Side-chain changes in a nanobody against a KilAC domain-containing protein

Our target is the phage antirepressor KilAC domain-containing protein from Lactococcus: MLESPDDILITQIAQDYGFSAVKFNRILNELRIQQKVNKQWVLYSRYMGKGYIGSRTQNYVDSKGQERTSITTTWKQKGRKFLYETLKKHGYLPLVEQDDLAS

Our starting nanobody, numbered sequentially along its chain, is: EVQLVESGGGLVRAGGSLRLSCAASLRIFSGRNYTVGWFRQDPGKEREFVAAITWRYGYTSYPDSVKGRFTISKDNARNAVYLQMNNLKPEDTAVYYCAVGRGLLREAEDVKYWGQGTQVTVSS

Folding the sequences together gives this model.
Amino acid sequence: MLESPDDILITQIAQDYGFSAVKFNRILNELRIQQKVNKQWVLYSRYMGKGYIGSRTQNYVDSKGQERTSITTTWKQKGRKFLYETLKKHGYLPLVEQDDLAS
Amino acid sequence: EVQLVESGGGLVRAGGSLRLSCAASLRIFSGRNYTVGWFRQDPGKEREFVAAITWRYGYTSYPDSVKGRFTISKDNARNAVYLQMNNLKPEDTAVYYCAVGRGLLREAEDVKYWGQGTQVTVSS
């Protein structure tokens, strides 16, 4: 069985650009792609419902033995293409695409 | 190496204007996805973002402290970037640095290459 890596976390995308997740989320906020609502990053409404993101739910037992649920935003291939094109317009490229300036 | 040459600094009275220029010594901007901008620095302080323009797409940005007074522009043929500074105030006094980097160019750590700096002094 091969699992498709179509849905990935923001941390993984940030790493492609050479950023921490904290910095990458701030960049997306400055570009008005996402905003922080109740301590969670959510897309601005104009980008909702376009197939850009999904959710991943994980159940776990905390240090007190209680069952808890965590919900993590994932980025689908369509959303990653949107981020790439938008970031490119504003001067950002993934590390593998960056040129050195003439030495 | 990229070499950035600033010019246009000087002494001006409050309310006056200056135009700073930054020219690259190499053919580095053609087809490349870089951002060019200006930072400024008071002695003993960190460099502060002033203006940026994305080379390929021409998006500009400014902090509130200079918005409406400063305008960044580029000249593709001369491989140059300009900062028009109007209605200057004494608090605009600083060394101004041309900067090249990637992305939004908001922090000094985003900068790959710096110019030598040019002094702007605004007297009251």
């Amino acid at each position: 069985m091969l699992e498709s890596p179509d849905d990935i976390l923001i941390t993984q995308i940030a790493q492609d650009y050479g950023f921490s997740a904290v910095k990458f989320n701030r960049i997306l906020n400055e570009l008005r792609i996402q905003q922080k609502v109740n301590k969670q990053w959510v897309l601005y409404s104009r980008y909702m419902g376009k197939g850009y993101i999904g959710s991943r739910t994980q159940n776990y037992v905390d240090s007190k033995g209680q069952e808890r649920t965590s919900i993590t935003t994932t980025w689908k291939q369509k959303g990653r293409k949107f981020l790439y094109e938008t970031l490119k317009k504003h001067g950002y490229l993934p590390l593998v695409e960056q040129d050195d300036l003439a030495s | 190496e990229v070499q950035l040459v600033e010019s246009g600094g000087g002494l001006v009275r409050a309310g006056g204007s200056l135009r700073l220029s930054c020219a690259a010594s190499l053919r580095i901007f053609s087809g490349r996805n870089y951002t060019v901008g200006w930072f400024r620095q008071d002695p003993g302080k960190e460099r502060e973002f002033v203006a940026a323009i994305t080379w390929r797409y021409g998006y500009t940005s400014y902090p509130d402290s200079v918005k409406g007074r400063f305008t960044i522009s580029k000249d593709n043929a001369r491989n140059a970037v300009y900062l028009q500074m109007n209605n200057l105030k004494p608090e605009d006094t600083a060394v101004y640095y041309c900067a090249v980097g990637r992305g939004l160019l908001r922090e000094a750590e985003d900068v790959k290459y710096w110019g030598q700096g040019t002094q702007v002094t605004v007297s009251s």

All structures and effects on binding here are computed, and none has been tested experimentally.

We begin with Y59I, in the binder's CDR2, and predicted recognition of the target improves over the starting design. The tyrosine rests against the target's K89 and H90, and so does the isoleucine. Elsewhere, binder Y57 gains contact with target K88, and binder L104 with target L31 and H90. Perhaps the more compact hydrophobic side chain lets the loops settle closer. We keep Y59I, and this design becomes the parent, the best so far, on which further changes are made.

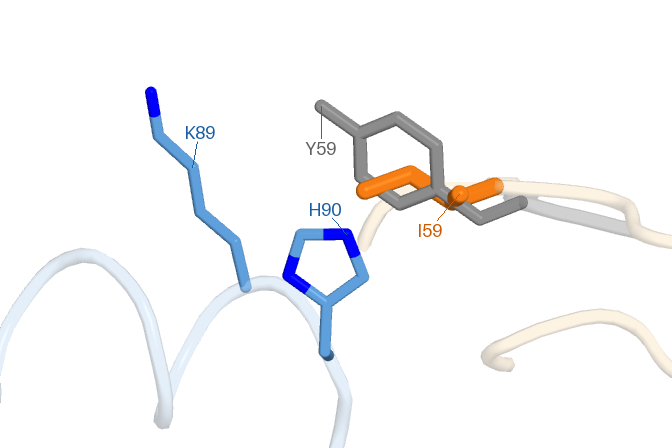
Y59I beside target K89 and H90, with the old side chain in gray, the new one in orange and target residues in blue. The close-ups each come from a single predicted structure, whose polar contacts are dashed; the text counts only contacts that most of the models share.

Next come V100I and D110E, both in CDR3. This variant is predicted to bind worse than the parent. V100 only grazes the target's L101, and isoleucine finds no steady contact. Glutamate preserves the aspartate's salt bridge to target K23. Binder R32 gains packing against target D99, while binder Y57 leaves target K88. Either added carbon might disturb the loop, but these contacts offer no clear explanation.

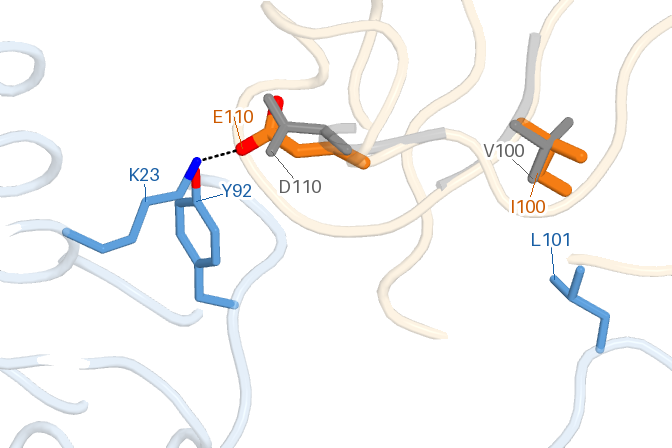
D110E and V100I, with target K23, Y92 and L101.

Now we pair N33V in CDR1 with R106H in CDR3, and the computed verdict is beneficial. Asparagine hydrogen-bonds to the backbone of target K88; valine packs against that residue instead, and keeps the contacts with target G91 and L93, a patch that plausibly suits a nonpolar group. In the parent, R106 hardly meets target E30, whereas histidine hydrogen-bonds to it. Binder R102 also gains target L101, although some contacts go, including binder Y34's hydrogen bond to the target's D99 backbone. We cannot divide the credit, and both changes enter the parent.

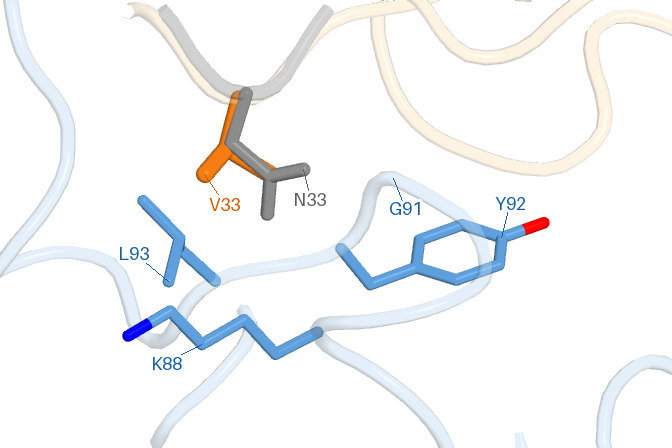
N33V among target K88, G91, Y92 and L93.

R32H, within the binder's CDR1, has a roughly neutral influence on predicted binding. Arginine hydrogen-bonds to the backbone of target D100, and histidine makes no lasting contact. We can infer that this bond contributes little here, perhaps because water can satisfy the same groups. The parent keeps R32.

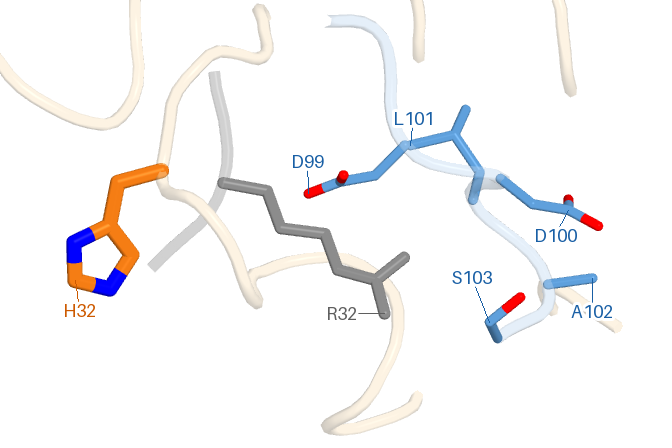
R32H alongside the target stretch from D99 to S103.

In the model, G101W with L104M, both in CDR3, appears to leave the binder far worse at binding. Glycine brushes target L101, while tryptophan, for all its size, finds no stable partner. Methionine retains the backbone hydrogen bond to target Y92, but its packing moves from target E30 and Y92 to L31 and H90. Binder L105 picks up target K23 and R26, while binder H106 loses its bond to E30 and binder E109 its salt bridge to K23. This looks like a displaced loop, possibly because there is little room where the glycine sits.

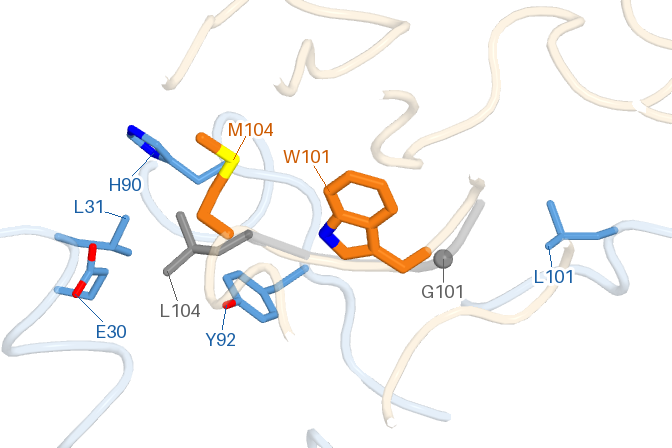
L104M and G101W, with target E30, L31, H90, Y92 and L101.

In the variant carrying G101D and R102H, again in CDR3, predicted recognition is far poorer than in the parent. The parent's R102 lies against target Q98 and L101 and hydrogen-bonds to Q98 and the D99 backbone. The variant cannot be placed reliably on the target, so its contacts are unknown. Removing a positive charge and adding a negative one near the target's acidic D99 and D100 could be costly, as could losing the glycine's flexibility.

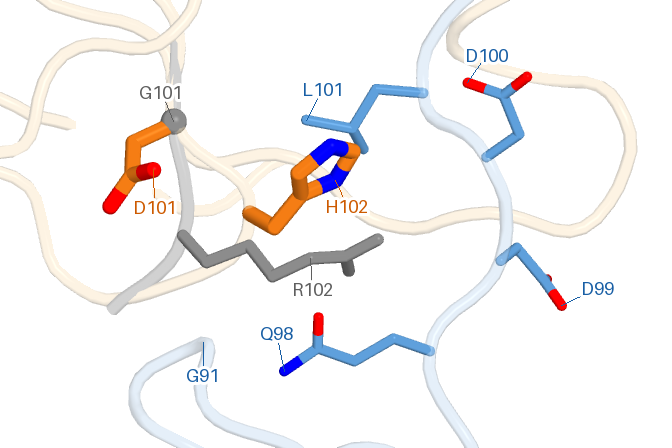
R102H and G101D laid onto the parent's pose, with target G91, Q98, D99, D100 and L101.

We return to CDR1 for V33A alone, and the prediction comes back detrimental. Alanine still touches target G91 and L93 but no longer reaches K88, and neighboring binder R32 loses its hydrogen bond to the target's D100 backbone. Because this is a single change, it gives us good reason to think that valine's extra nonpolar bulk is useful on this patch.

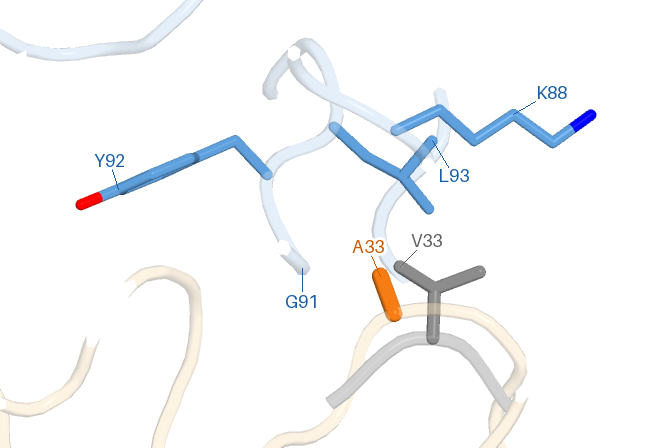
V33A with target K88, G91, Y92 and L93.

Y34Q in CDR1, together with Y57K in CDR2, disfavors binding in the model. Glutamine keeps the tyrosine's contact with target L101, but lysine only skims target K89, where the ring of Y57 packs. Binder V33 also loses target K88, and binder R102 loses L101. A lysine facing the target's lysines seems a poor electrostatic match, although the missing ring at binder position 34 may matter too.

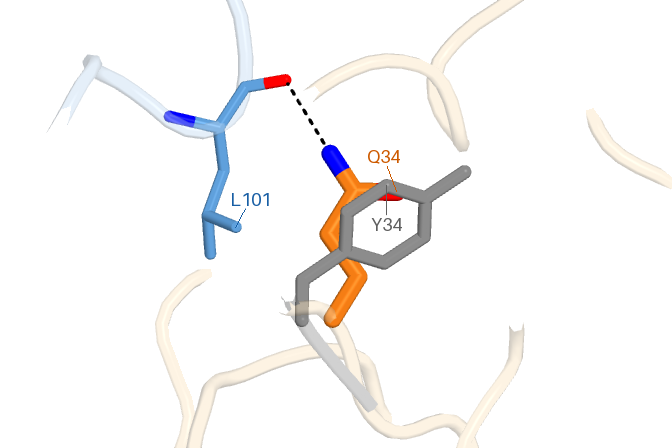
Y34Q next to target L101.

Take L104G and Y113W, both in CDR3. As modeled, they leave the binder far worse at binding. In the parent, L104 sits against target E30 and Y92, with a backbone hydrogen bond to Y92, and Y113 sits against target L101. No trustworthy arrangement of the complex emerges for the variant. Glycine removes a hydrophobic side chain and may loosen the loop, while tryptophan may crowd its site, but we cannot separate these possibilities.

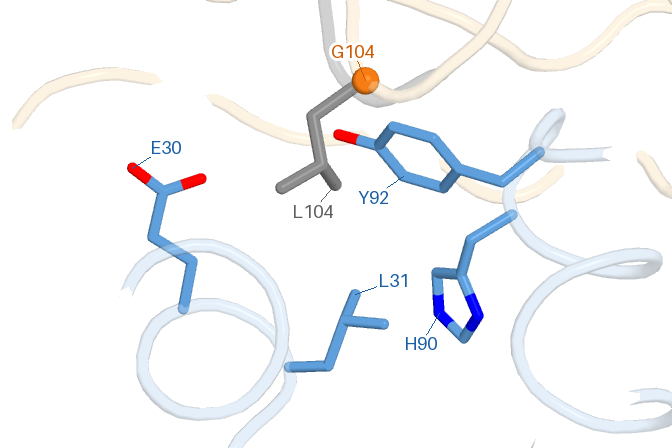
L104G with target E30, L31, H90 and Y92.

With V33F in CDR1 and L104M in CDR3, predicted recognition is about equal to the parent's. Phenylalanine holds target K88 and L93 but gives up G91. Methionine keeps the leucine's contacts and adds target I27 and L31, while binder R32 loses its bond to the target backbone. So methionine can be tolerated, which points toward G101W as the trouble in the earlier pairing, though a gain and a loss could be canceling here. The parent stays as it is.

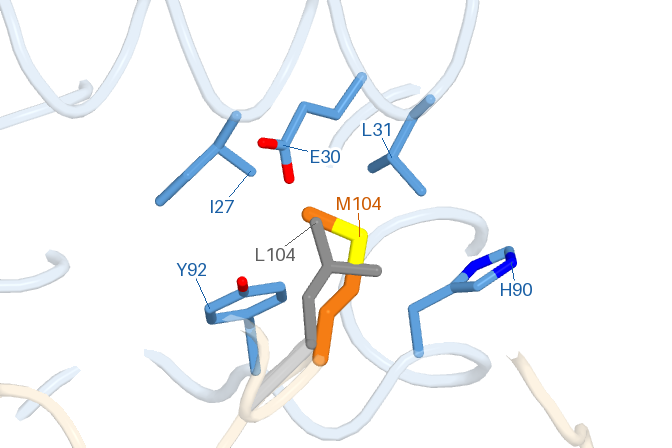
L104M with target I27, E30, L31, H90 and Y92.

The variant combining L26T in CDR1 and D110L in CDR3 is expected to bind worse. L26 has only a glancing contact with target S103, which threonine drops. Leucine at 110 gives up the salt bridge to target K23 and makes no steady contact in its place. That lost charge pair seems the likelier cost, and a new contact between binder L104 and target H90 does not rescue the variant.

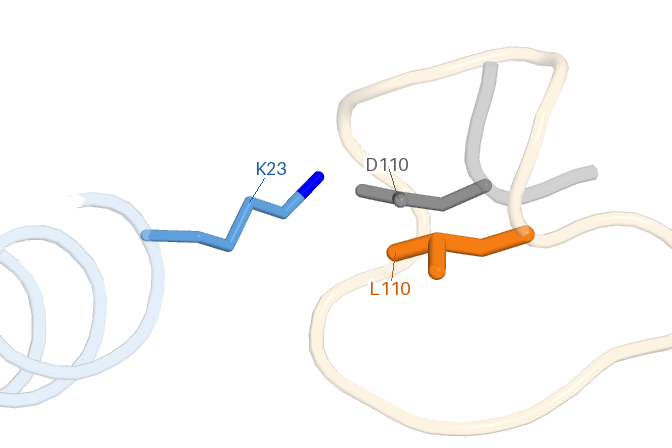
D110L and target K23.

We then assess L104I with H106Y, both in CDR3, and the computed verdict is strongly detrimental. Isoleucine keeps the packing and backbone hydrogen bond with target Y92 but trades target E30 for L31. Tyrosine leans on E30 without the histidine's hydrogen bond, and binder R102 loses target L101. The missing bond may be responsible, or isoleucine's branching near the backbone may fit this loop poorly.

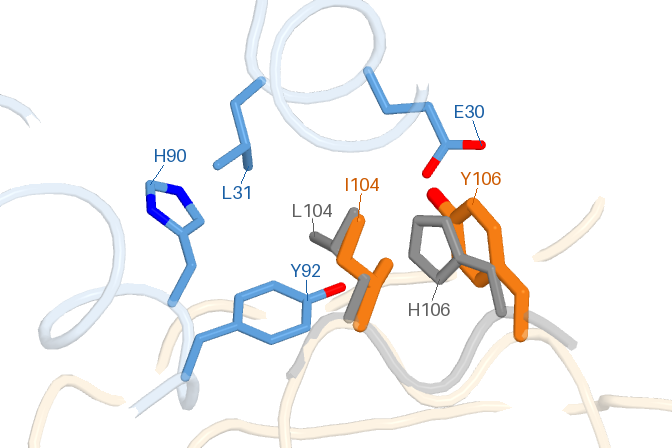
L104I and H106Y, with target E30, L31, H90 and Y92.

Y34F in CDR1, together with Y57F in CDR2, strongly favors binding in the model. Each change removes a hydroxyl and keeps the ring. F34 stays on target L101, and F57 extends from target K89 to cover K88 as well. Binder R32 gains contact with L101 as binder K112 loses it. Lysines have long hydrocarbon stems, and a plain ring may lie against these, or against a leucine, without the cost of stripping water from a hydroxyl. Either change could supply most of the gain, and we carry both into the parent.

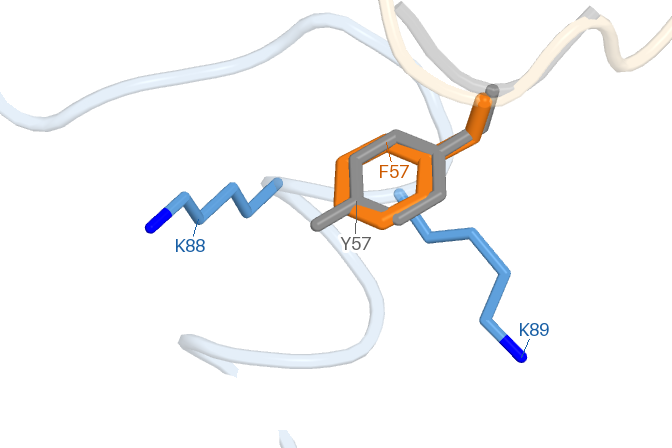
Y57F beside target K88 and K89.

Now consider I59S in CDR2 with H106R in CDR3, which appear in the model to leave the binder far worse at binding. Isoleucine packs against target K89 and H90, which serine scarcely reaches. Histidine both packs against target E30 and hydrogen-bonds to it, while arginine makes only marginal contact. Both losses probably count. Notice that an opposite charge does not guarantee a useful interaction; the geometry has to suit it too.

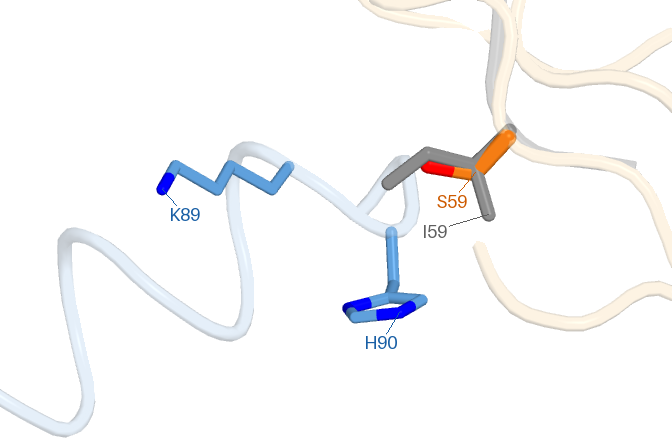
I59S beside target K89 and H90.

In the variant with R32F in CDR1 and R56K in CDR2, predicted recognition is poorer. In this parent, R32 forms a salt bridge with target D99, bonds to the D100 backbone and touches L101; phenylalanine does none of this. K56 avoids the close approach of like charges between R56 and target K88, but binder F57 loses K88, and binder R102 loses its hydrogen bond to target Q98 and its salt bridge to D99. Since R32H is neutral in an earlier parent, these wider losses may matter more than R32's own contacts.

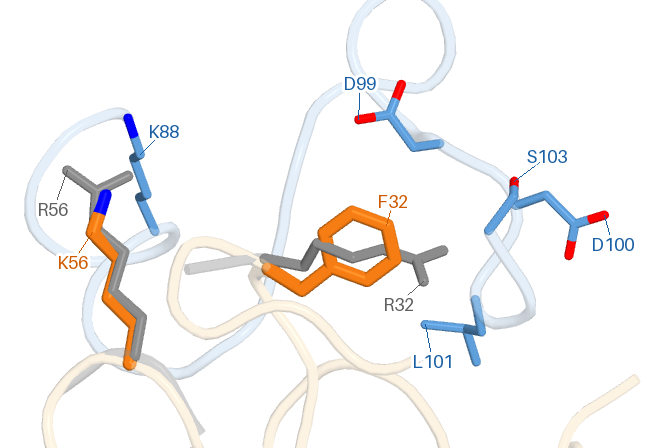
R32F and R56K, with target K88, D99, D100, L101 and S103.

The H106L and Y113F variant, changed at both sites in CDR3, is predicted to bind far worse. Leucine cannot make the histidine's hydrogen bond and comes away from target E30. Phenylalanine keeps target L101 and adds A102. Other contacts shift, with binder L104 leaving E30, binder L105 moving onto target I27 and E30, and binder F57 leaving target K88. Losing the histidine is the more plausible cause, though Y113F is not tested alone.

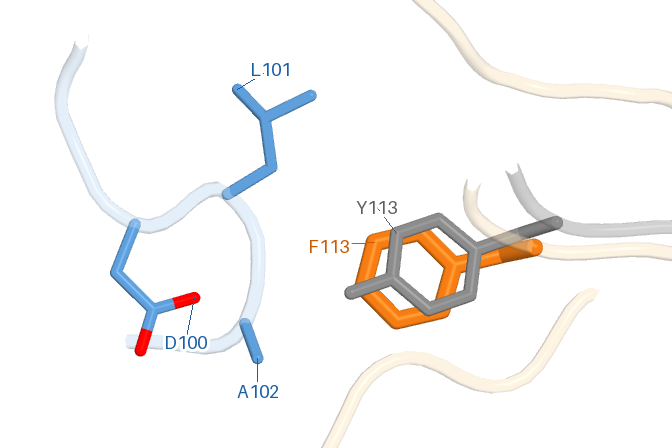
Y113F with target D100, L101 and A102.

The variant pairing R27Y in CDR1 with F57K in CDR2 is computed to bind far worse than the parent. R27 rests on target S103, where tyrosine finds no steady hold. Lysine gives up the ring's packing on target K88 and K89 and only brushes K89. Binder R102 also abandons its bonds to target Q98 and D99 for contacts with target Y17 and F19, suggesting a broader rearrangement. Charge repulsion would fit both trials with lysine at 57, although each includes another change.

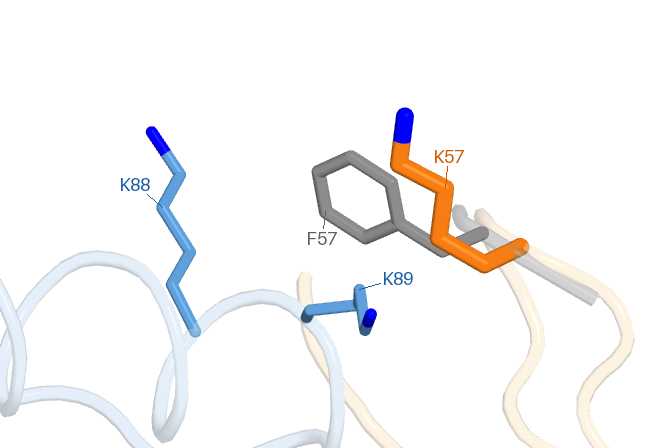
F57K beside target K88 and K89.

The best design overall therefore carries N33V, Y34F, Y57F, Y59I and R106H. It is predicted to bind far better than the starting nanobody, with a confidently modeled interface.

Its sequence is: EVQLVESGGGLVRAGGSLRLSCAASLRIFSGRVFTVGWFRQDPGKEREFVAAITWRFGITSYPDSVKGRFTISKDNARNAVYLQMNNLKPEDTAVYYCAVGRGLLHEAEDVKYWGQGTQVTVSS

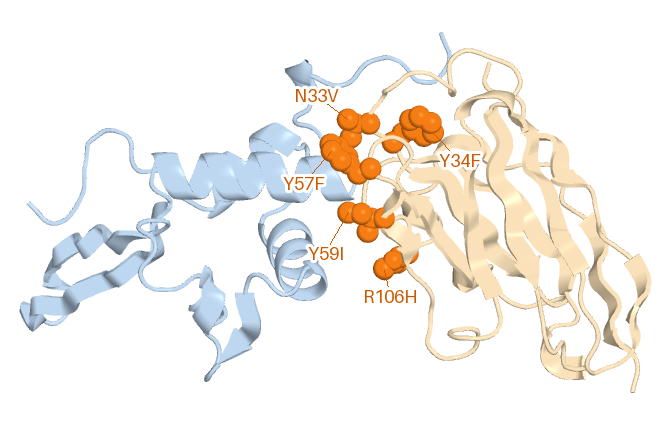
The whole final complex, with the target in pale blue, the binder in pale orange and the side chains that differ from the start as orange spheres.

So what does this target want from a binder? Along its stretch from K88 to L93, the predictions favor nonpolar side chains large enough to make contact: valine at binder position 33, phenylalanine at 57 and isoleucine at 59. Around target L101, they favor the rings of binder F34 and Y113. Against target E30, L31 and Y92, they favor leucine at 104, with methionine a possible alternative. The preferred polar partners are binder R102 for target Q98 and D99, binder H106 for target E30, and the binder's acidic E109 and D110 for target K23.

The predictions argue against shrinking binder position 33 to alanine. With less certainty, because the changes come in pairs, they also discourage lysine at 57, serine at 59, glycine or isoleucine at 104, and replacing G101, R102, H106 or D110. What they favor overall is close nonpolar packing, even against the target's lysines, together with a CDR3 that keeps its shape and its polar contacts.